# Swapping side chains on a nanobody against a family I36 peptidase inhibitor

The target, a protein of peptidase inhibitor family I36: MRKMFSAAAAFATAATAVVAMSGAAQAAPADDSWDGCPYGAVCIYGQGVVPANNPHPTDVYYSYGAHNLSNQVGNHWVLNNQYGGASMSLCKGYNGTDCGTPIAQGYGVNADLTPINSITLNRP

The starting nanobody: QVQLQESGGGLVQPGGSLRLSCAASGLTFSINAMGWFRQAPGKEREFVAMINSAGDSTDYADSVKGRFTISRDNGKNTVYLQMDSLKPEDTAVYYCAASTVYRKRAIKEEEYDSWGQGTQVTVSS

Predicted structure:
């Protein structure tokens, strides 16, 4: 039941897939970036950097799950520009362990990252 | 210590224009989402427009889309609402609001925690 029927159903419409691909290619692109943080990403900014004044994150993460950090000392802004209800957490342990309260999409936090050794991008 | 002061309200004829200003103090203005709300007599206060911290993303109530434009000048700690093609239905007290939390988007009243005193806009022939 590994959801392989969803892939098979998609291929059963191969003729219409060509039409769908054409229609999908015509969607208007929208760069919904937020102060330099790309759409769908969680972004960390340099120590003491205010994102709106210097929209150049130093770290950008897209995939769900844990991301280990290194050399993050002192206070940093962290922006959650994910979508679909996805949250993120700051975690004191590596590999997404010992995590704080989730931060909702569309929110930023200025946090002391010194004790933080990973972040998680959480599925909705 | 957060203070918002609206100005620019007044009486205008239908089809006319007004520009509202909101001067902010006591905020790190560059990280706050700013918005305009309005309250007509006997009605609940409703969302009009919002602008994000950098000024590069906006949102509008359907009733004002295409007629109103929100903008901000972070160097002056000021947000503006340009109101064109005004209708009698736009008659209301207009409130400037700020979110003191760093947010990408704020459209609900409870997402704003700092409010101005309001400025009256009256659209009448």
């Amino acid at each position: 039941m590994r959801k392989m029927f969803s892939a098979a159903a998609a291929f059963a419409t191969a003729a219409t897939a060509v039409v769908a691909m054409s229609g999908a290619a015509q969607a208007a692109p929208a760069d919904d970036s937020w102060d330099g943080c790309p759409y769908g990403a969680v972004c960390i900014y340099g120590q003491g950097v205010v994102p709106a004044n210097n929209p150049h994150p130093t770290d950008v993460y897209y995939s769900y799950g844990a991301h280990n950090l290194s050399n993050q000392v002192g206070n940093h802004w962290v922006l959650n520009n994910q979508y679909g209800g996805a949250s993120m957490s700051l975690c004191k342990g590596y590999n997404g362990t010992d995590c704080g309260t989730p931060i909702a999409q569309g929110y930023g936090v200025n946090a002391d990252l010194t004790p933080i050794n990973s972040i998680t991008l959480n599925r909705p | 210590q957060v203070q918002l002061q609206e100005s620019g309200g007044g009486l205008v004829q239908p089809g006319g224009s007004l520009r509202l200003s909101c001067a902010a103090s006591g905020l790190t203005f560059s990280i706050n989402a700013m918005g305009w709300f309005r309250q007509a007599p006997g009605k609940e206060r409703e969302f009009v427009a919002m602008i994000n911290s950098a000024g590069d993303s906006t949102d509008y109530a359907d009733s004002v889309k295409g007629r109103f434009t929100i903008s901000r000048d972070n160097g002056k700690n000021t947000v503006y609402l340009q109101m064109d093609s005004l209708k009698p239905e736009d008659t209301a007290v207009y409130y400037c609001a700020a979110s003191t939390v760093y947010r990408k988007r704020a459209i609900k009243e409870e997402e704003y925690d700092s409010w101005g005193q309001g400025t009256q806009v009256t659209v009448s022939s």

The site combined an acidic loop (D31, D32 and D35, around W34), a short helical stretch (P51 to N53) and strands bearing W77, L79 and G106 to G108. Initially, the nanobody's CDR3 loop laid Y102 and K104 against the target's W34, while CDR1 reached target N53 and W77, and CDR2 met target D35. Residues are numbered sequentially along each chain, not by an antibody scheme.

All structures and binding effects here were computed, and none was measured.

## S53K and Y102M

With S53K and Y102M, predicted affinity rose sharply. Binder residue 53 traded a hydrogen bond to target D35 for one to N53 and settled against A52, while the binder's N52 picked up D35. Methionine at 102 gave up the tyrosine's hydrogen bonds but still touched target W34, P51, W77 and L79. A flexible, nonpolar chain may suit that hydrophobic patch, though neither swap was tested alone. This design became the running best.

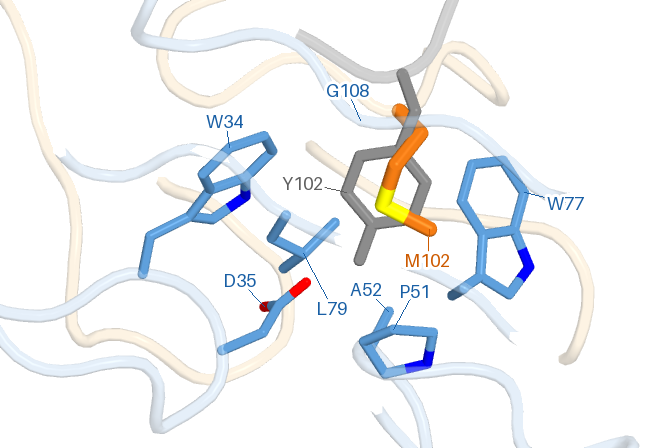
Y102M, with the old side chain in gray, the new one in orange, and target residues including W34, P51, W77 and L79 in blue. Dashes in these pictures mark polar contacts in a single prediction; the discussion ignores those that don't recur across predictions.

## A54K and K104H

Adding A54K and K104H gave a far poorer predicted binder. The binder's small A54 had fitted against target D35 and P55, and its K104 had hydrogen-bonded to target D32, N81 and G106. The variant could not be placed reliably, so crowding at 54 and lost reach at 104 are only possible explanations.

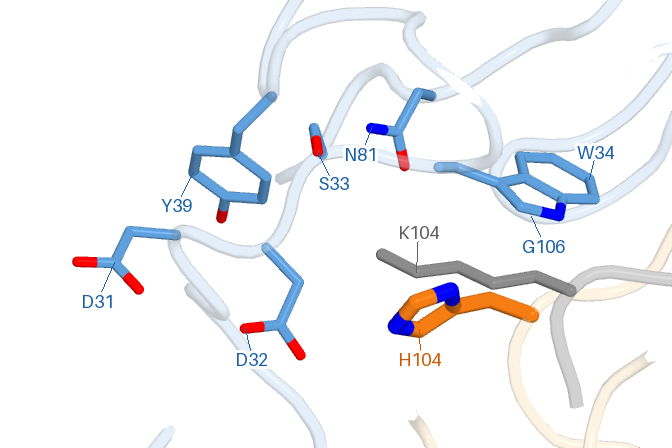
K104H near target D32, W34, N81 and G106.

## N52F and M102F

Together, N52F and M102F were predicted to be strongly deleterious, and no dependable binding mode emerged. Phenylalanine cannot replace the side-chain hydrogen bond from binder N52 to target D35. A rigid ring at 102 might also fit the target's W77 and L79 less comfortably than methionine.

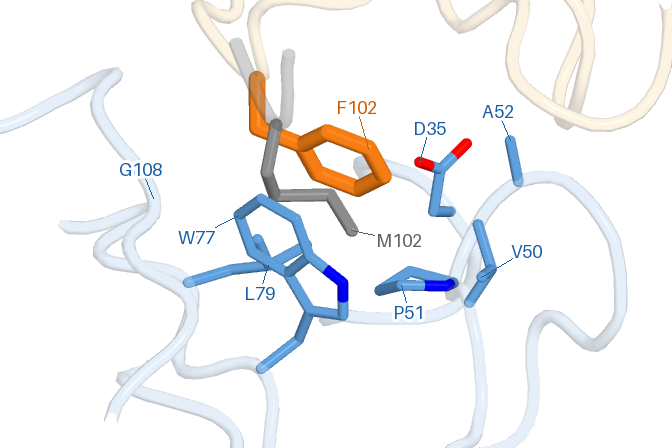
M102F beside target P51, W77 and L79.

## D56M and R105K

Predicted affinity fell steeply with D56M and R105K, leaving the complex's geometry uncertain. Binder R105 had only grazed the target, but D56 had hydrogen-bonded to the backbone of target D35 and G36. Those bonds may have mattered more than relieving the repulsion between neighbouring aspartates.

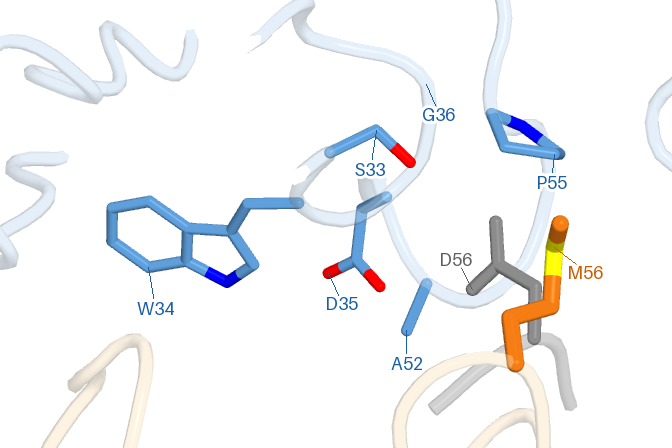
D56M alongside target S33, W34, D35 and G36.

## A54V, K104G and R105Y

The combination of A54V, K104G and R105Y was expected to reduce affinity greatly. No convincing arrangement was found for it. Glycine removed the side chain that had lain against target W34 and N81, and valine added bulk near target D35 and P55. Either could have contributed.

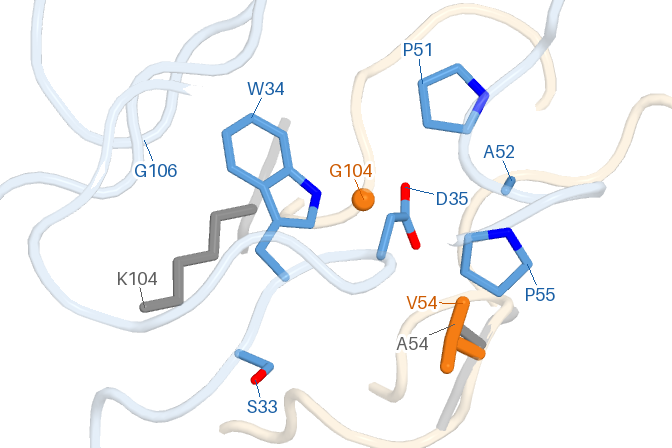
K104G and A54V, laid onto the earlier design's pose, with target W34, D35, P55 and G106.

## N52F and A54T

Pairing N52F with A54T also made a much poorer predicted binder, with no settled position on the target. Binder residue 52 again lost the amide that bonded to target D35, and branched threonine may have been too large for alanine's place beside target P55.

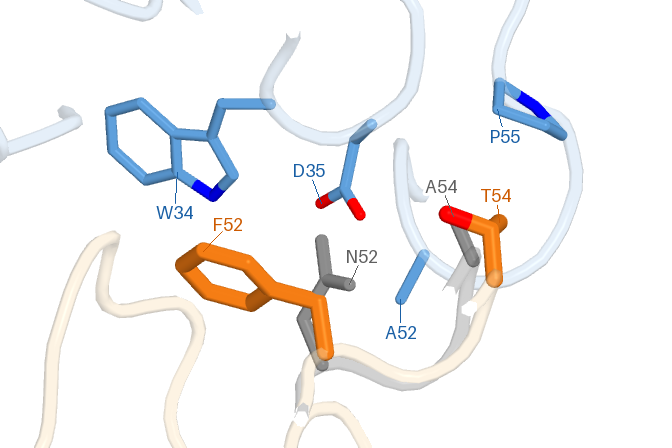
A54T and N52F, superimposed on the earlier design's pose, near target W34, D35 and P55.

## F29I and A106V

F29I and A106V were predicted to be beneficial. Like the phenylalanine before it, binder I29 rested against target N53 and bonded to it through the backbone. Binder residue 106 made no lasting contact in either form. The contacts did not explain the gain, but both swaps joined the running best.

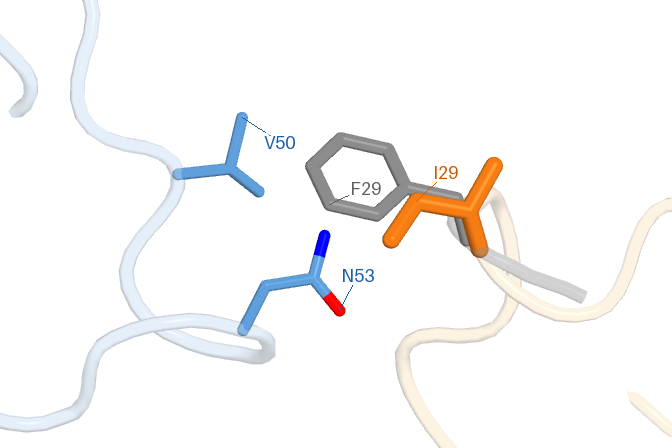
F29I next to target V50 and N53.

## T100E, R103Q and E111L

Predicted affinity rose with T100E, R103Q and E111L. Glutamine at binder position 103 leaned on target Y107 as arginine had, suggesting that this contact needed no positive charge. Binder positions 100 and 111 had no consistent contact before or after, so the source of the benefit was unclear. All three swaps were carried forward.

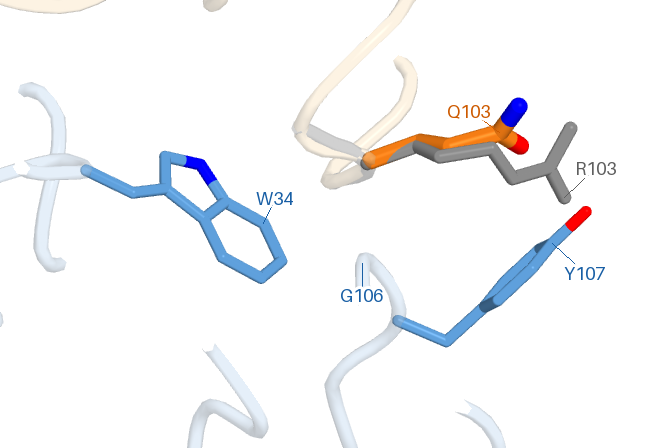
R103Q with target W34, G106 and Y107.

## I29L, K53R and S57D

The design carrying I29L, K53R and S57D was a poorer predicted binder than the running best. Arginine preserved lysine's contacts with target A52 and N53, but leucine only brushed N53 and lost the backbone hydrogen bond. The binder's N32 and T58 also let go of target A52 and D32, respectively. The new aspartate may have been unwelcome beside an already acidic loop.

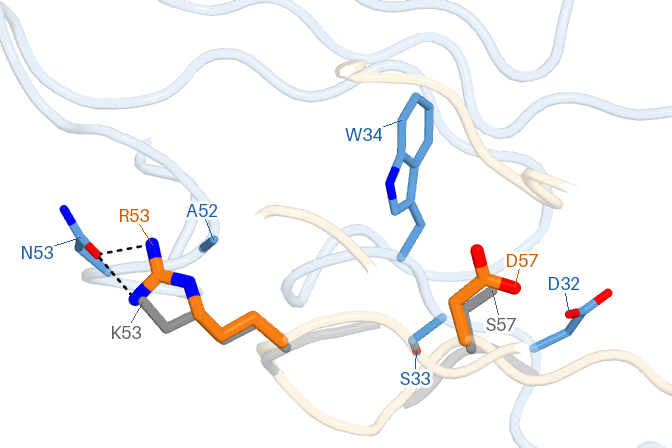
K53R and S57D among target D32, S33, A52 and N53.

## T58S and K104R

T58S with K104R was expected to reduce affinity. Binder residue 58 lost its backbone hydrogen bond to target D32. Arginine at 104 still touched target W34 and G106, but bonded to the backbone of N81 and Q82 instead of D32. A looser hold on D32 was a plausible cause.

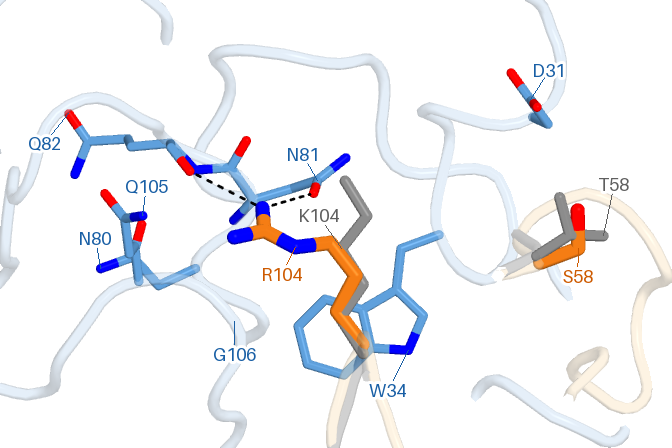
K104R and T58S near target W34, N81, Q82 and G106.

## K53G, S57G and K104G

With K53G, S57G and K104G, predicted affinity dropped sharply, and the nanobody shifted on the target. Its residue 53 lost the bond to target N53, while residue 104 kept only its backbone bond to target G106. Glycine offers no side chain for packing and may also have made the loops too mobile.

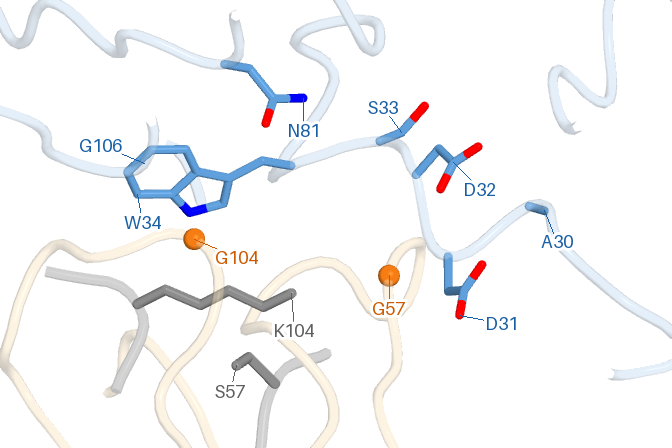
K104G and S57G with target S33, W34, N81 and G106.

## N32Y and K104R

N32Y plus K104R was predicted to be highly deleterious. Tyrosine failed to keep the contact between binder N32 and target A52, and arginine reached target Y39 but released D32. Hydrogen bonds from binder I29, N52 and K53 disappeared too, hinting that the larger ring disturbed its neighbours.

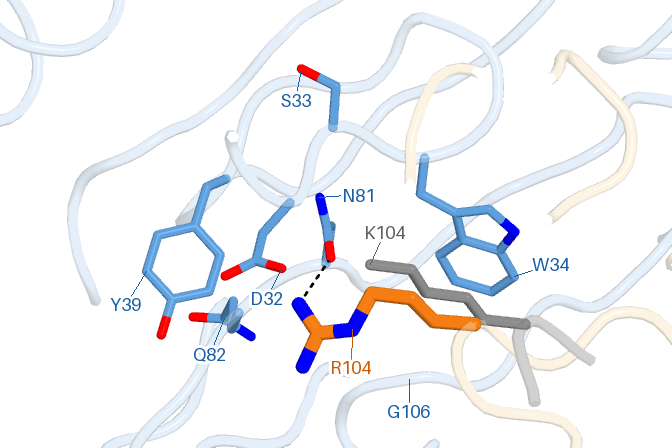
K104R beside target D32, W34, Y39 and N81.

## N52K and K104H

Swapping in N52K and K104H produced a far poorer predicted binder. Histidine retained much of the original lysine's network, including bonds to target D32, N81 and G106. The new lysine at 52 lay against target W34 and made no bond to D35, despite their opposite charges. That loss, along with the bond from binder T58 to target D32, may account for the decline.

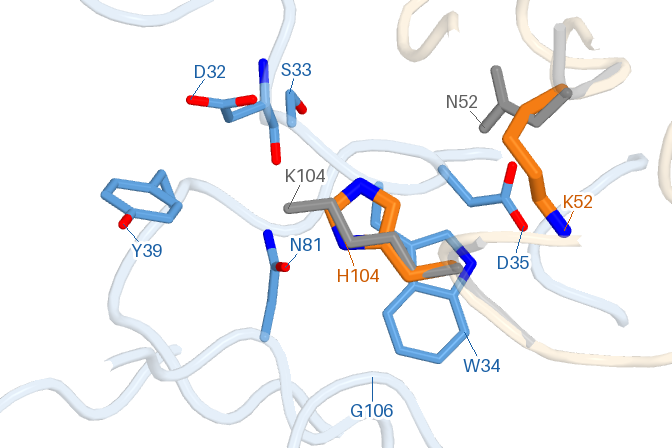
K104H and N52K among target D32, W34, D35 and N81.

## N32L, S57E and M102I

Predicted affinity fell a long way with N32L, S57E and M102I. Without a trustworthy model of the complex, the cause stayed open. Branched isoleucine may have fitted target W34, P51, W77 and L79 less well than methionine, and glutamate added negative charge near the acidic loop.

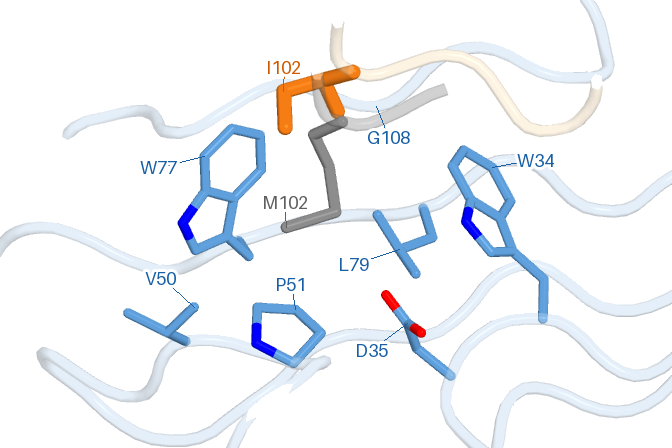
M102I with target W34, P51, W77 and L79.

## K104R and R105K

Exchanging neighbours through K104R and R105K was predicted to be deleterious. Lysine at 105 kept the salt bridge to target D32 that arginine made in the running best. However, binder residues 104 and 58 both lost their hydrogen bonds to D32, suggesting that side-chain shape mattered even with charge conserved.

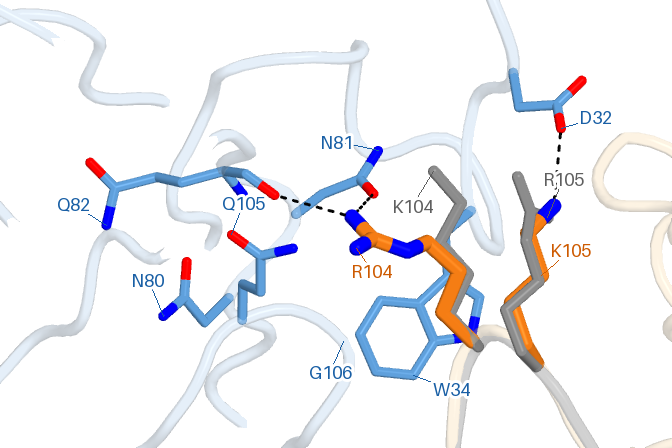
K104R and R105K near target D32, W34, N81 and Q82.

## D56H and S57K

D56H and S57K were expected to reduce affinity substantially. Lysine gained a salt bridge to target D32, but histidine lost all of the aspartate's contacts along target S33 to G36, and binder T58 no longer bonded to D32. The new charge pair apparently could not compensate.

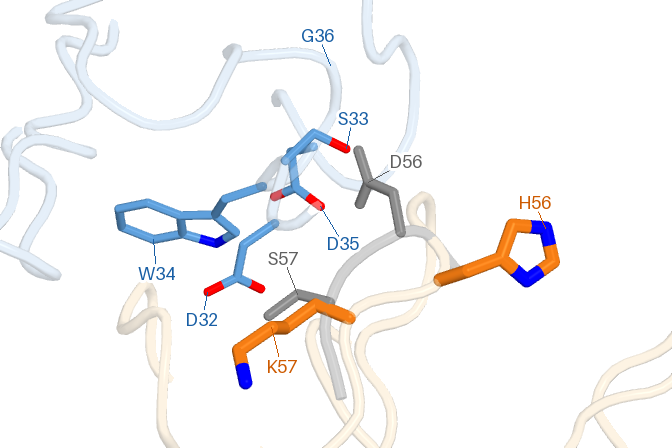
D56H and S57K along target residues D32 to G36.

## The best design

The overall best carried F29I, S53K, T100E, Y102M, R103Q, A106V and E111L. It was a far better predicted binder than the starting nanobody, with a confidently modelled interface.

Its sequence: QVQLQESGGGLVQPGGSLRLSCAASGLTISINAMGWFRQAPGKEREFVAMINKAGDSTDYADSVKGRFTISRDNGKNTVYLQMDSLKPEDTAVYYCAASEVMQKRVIKEELYDSWGQGTQVTVSS

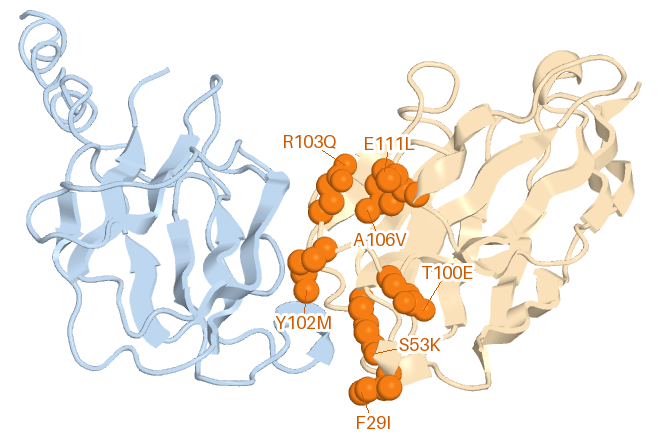
The whole final complex, with the target in pale blue, the binder in pale orange and side chains that differ from the start as orange spheres.

## What this target wants from a binder

In CDR3, the predictions favor a flexible hydrophobic residue, methionine, at 102 against target W34, P51, W77 and L79. They also favor lysine at 104, where it can lie along target W34 while bonding to D32 and N81. Glutamine at 103 sufficed to cover target Y107, and a positive side chain at 105 paired with target D32.

In CDR2, they favor precise hydrogen bonding to the acidic loop: binder N52 to target D35, binder D56 to the backbone of target D35 and G36, and the backbone of binder T58 to target D32. A small alanine at 54 completes that face, while binder I29, N32 and K53 hold the target's short helix.

The predictions argue against extra bulk at binder positions 32, 52 and 54, against replacing D56 or K104, and against adding positive charge at the expense of existing hydrogen bonds. Because every design combined swaps, these preferences for individual positions remain inferences.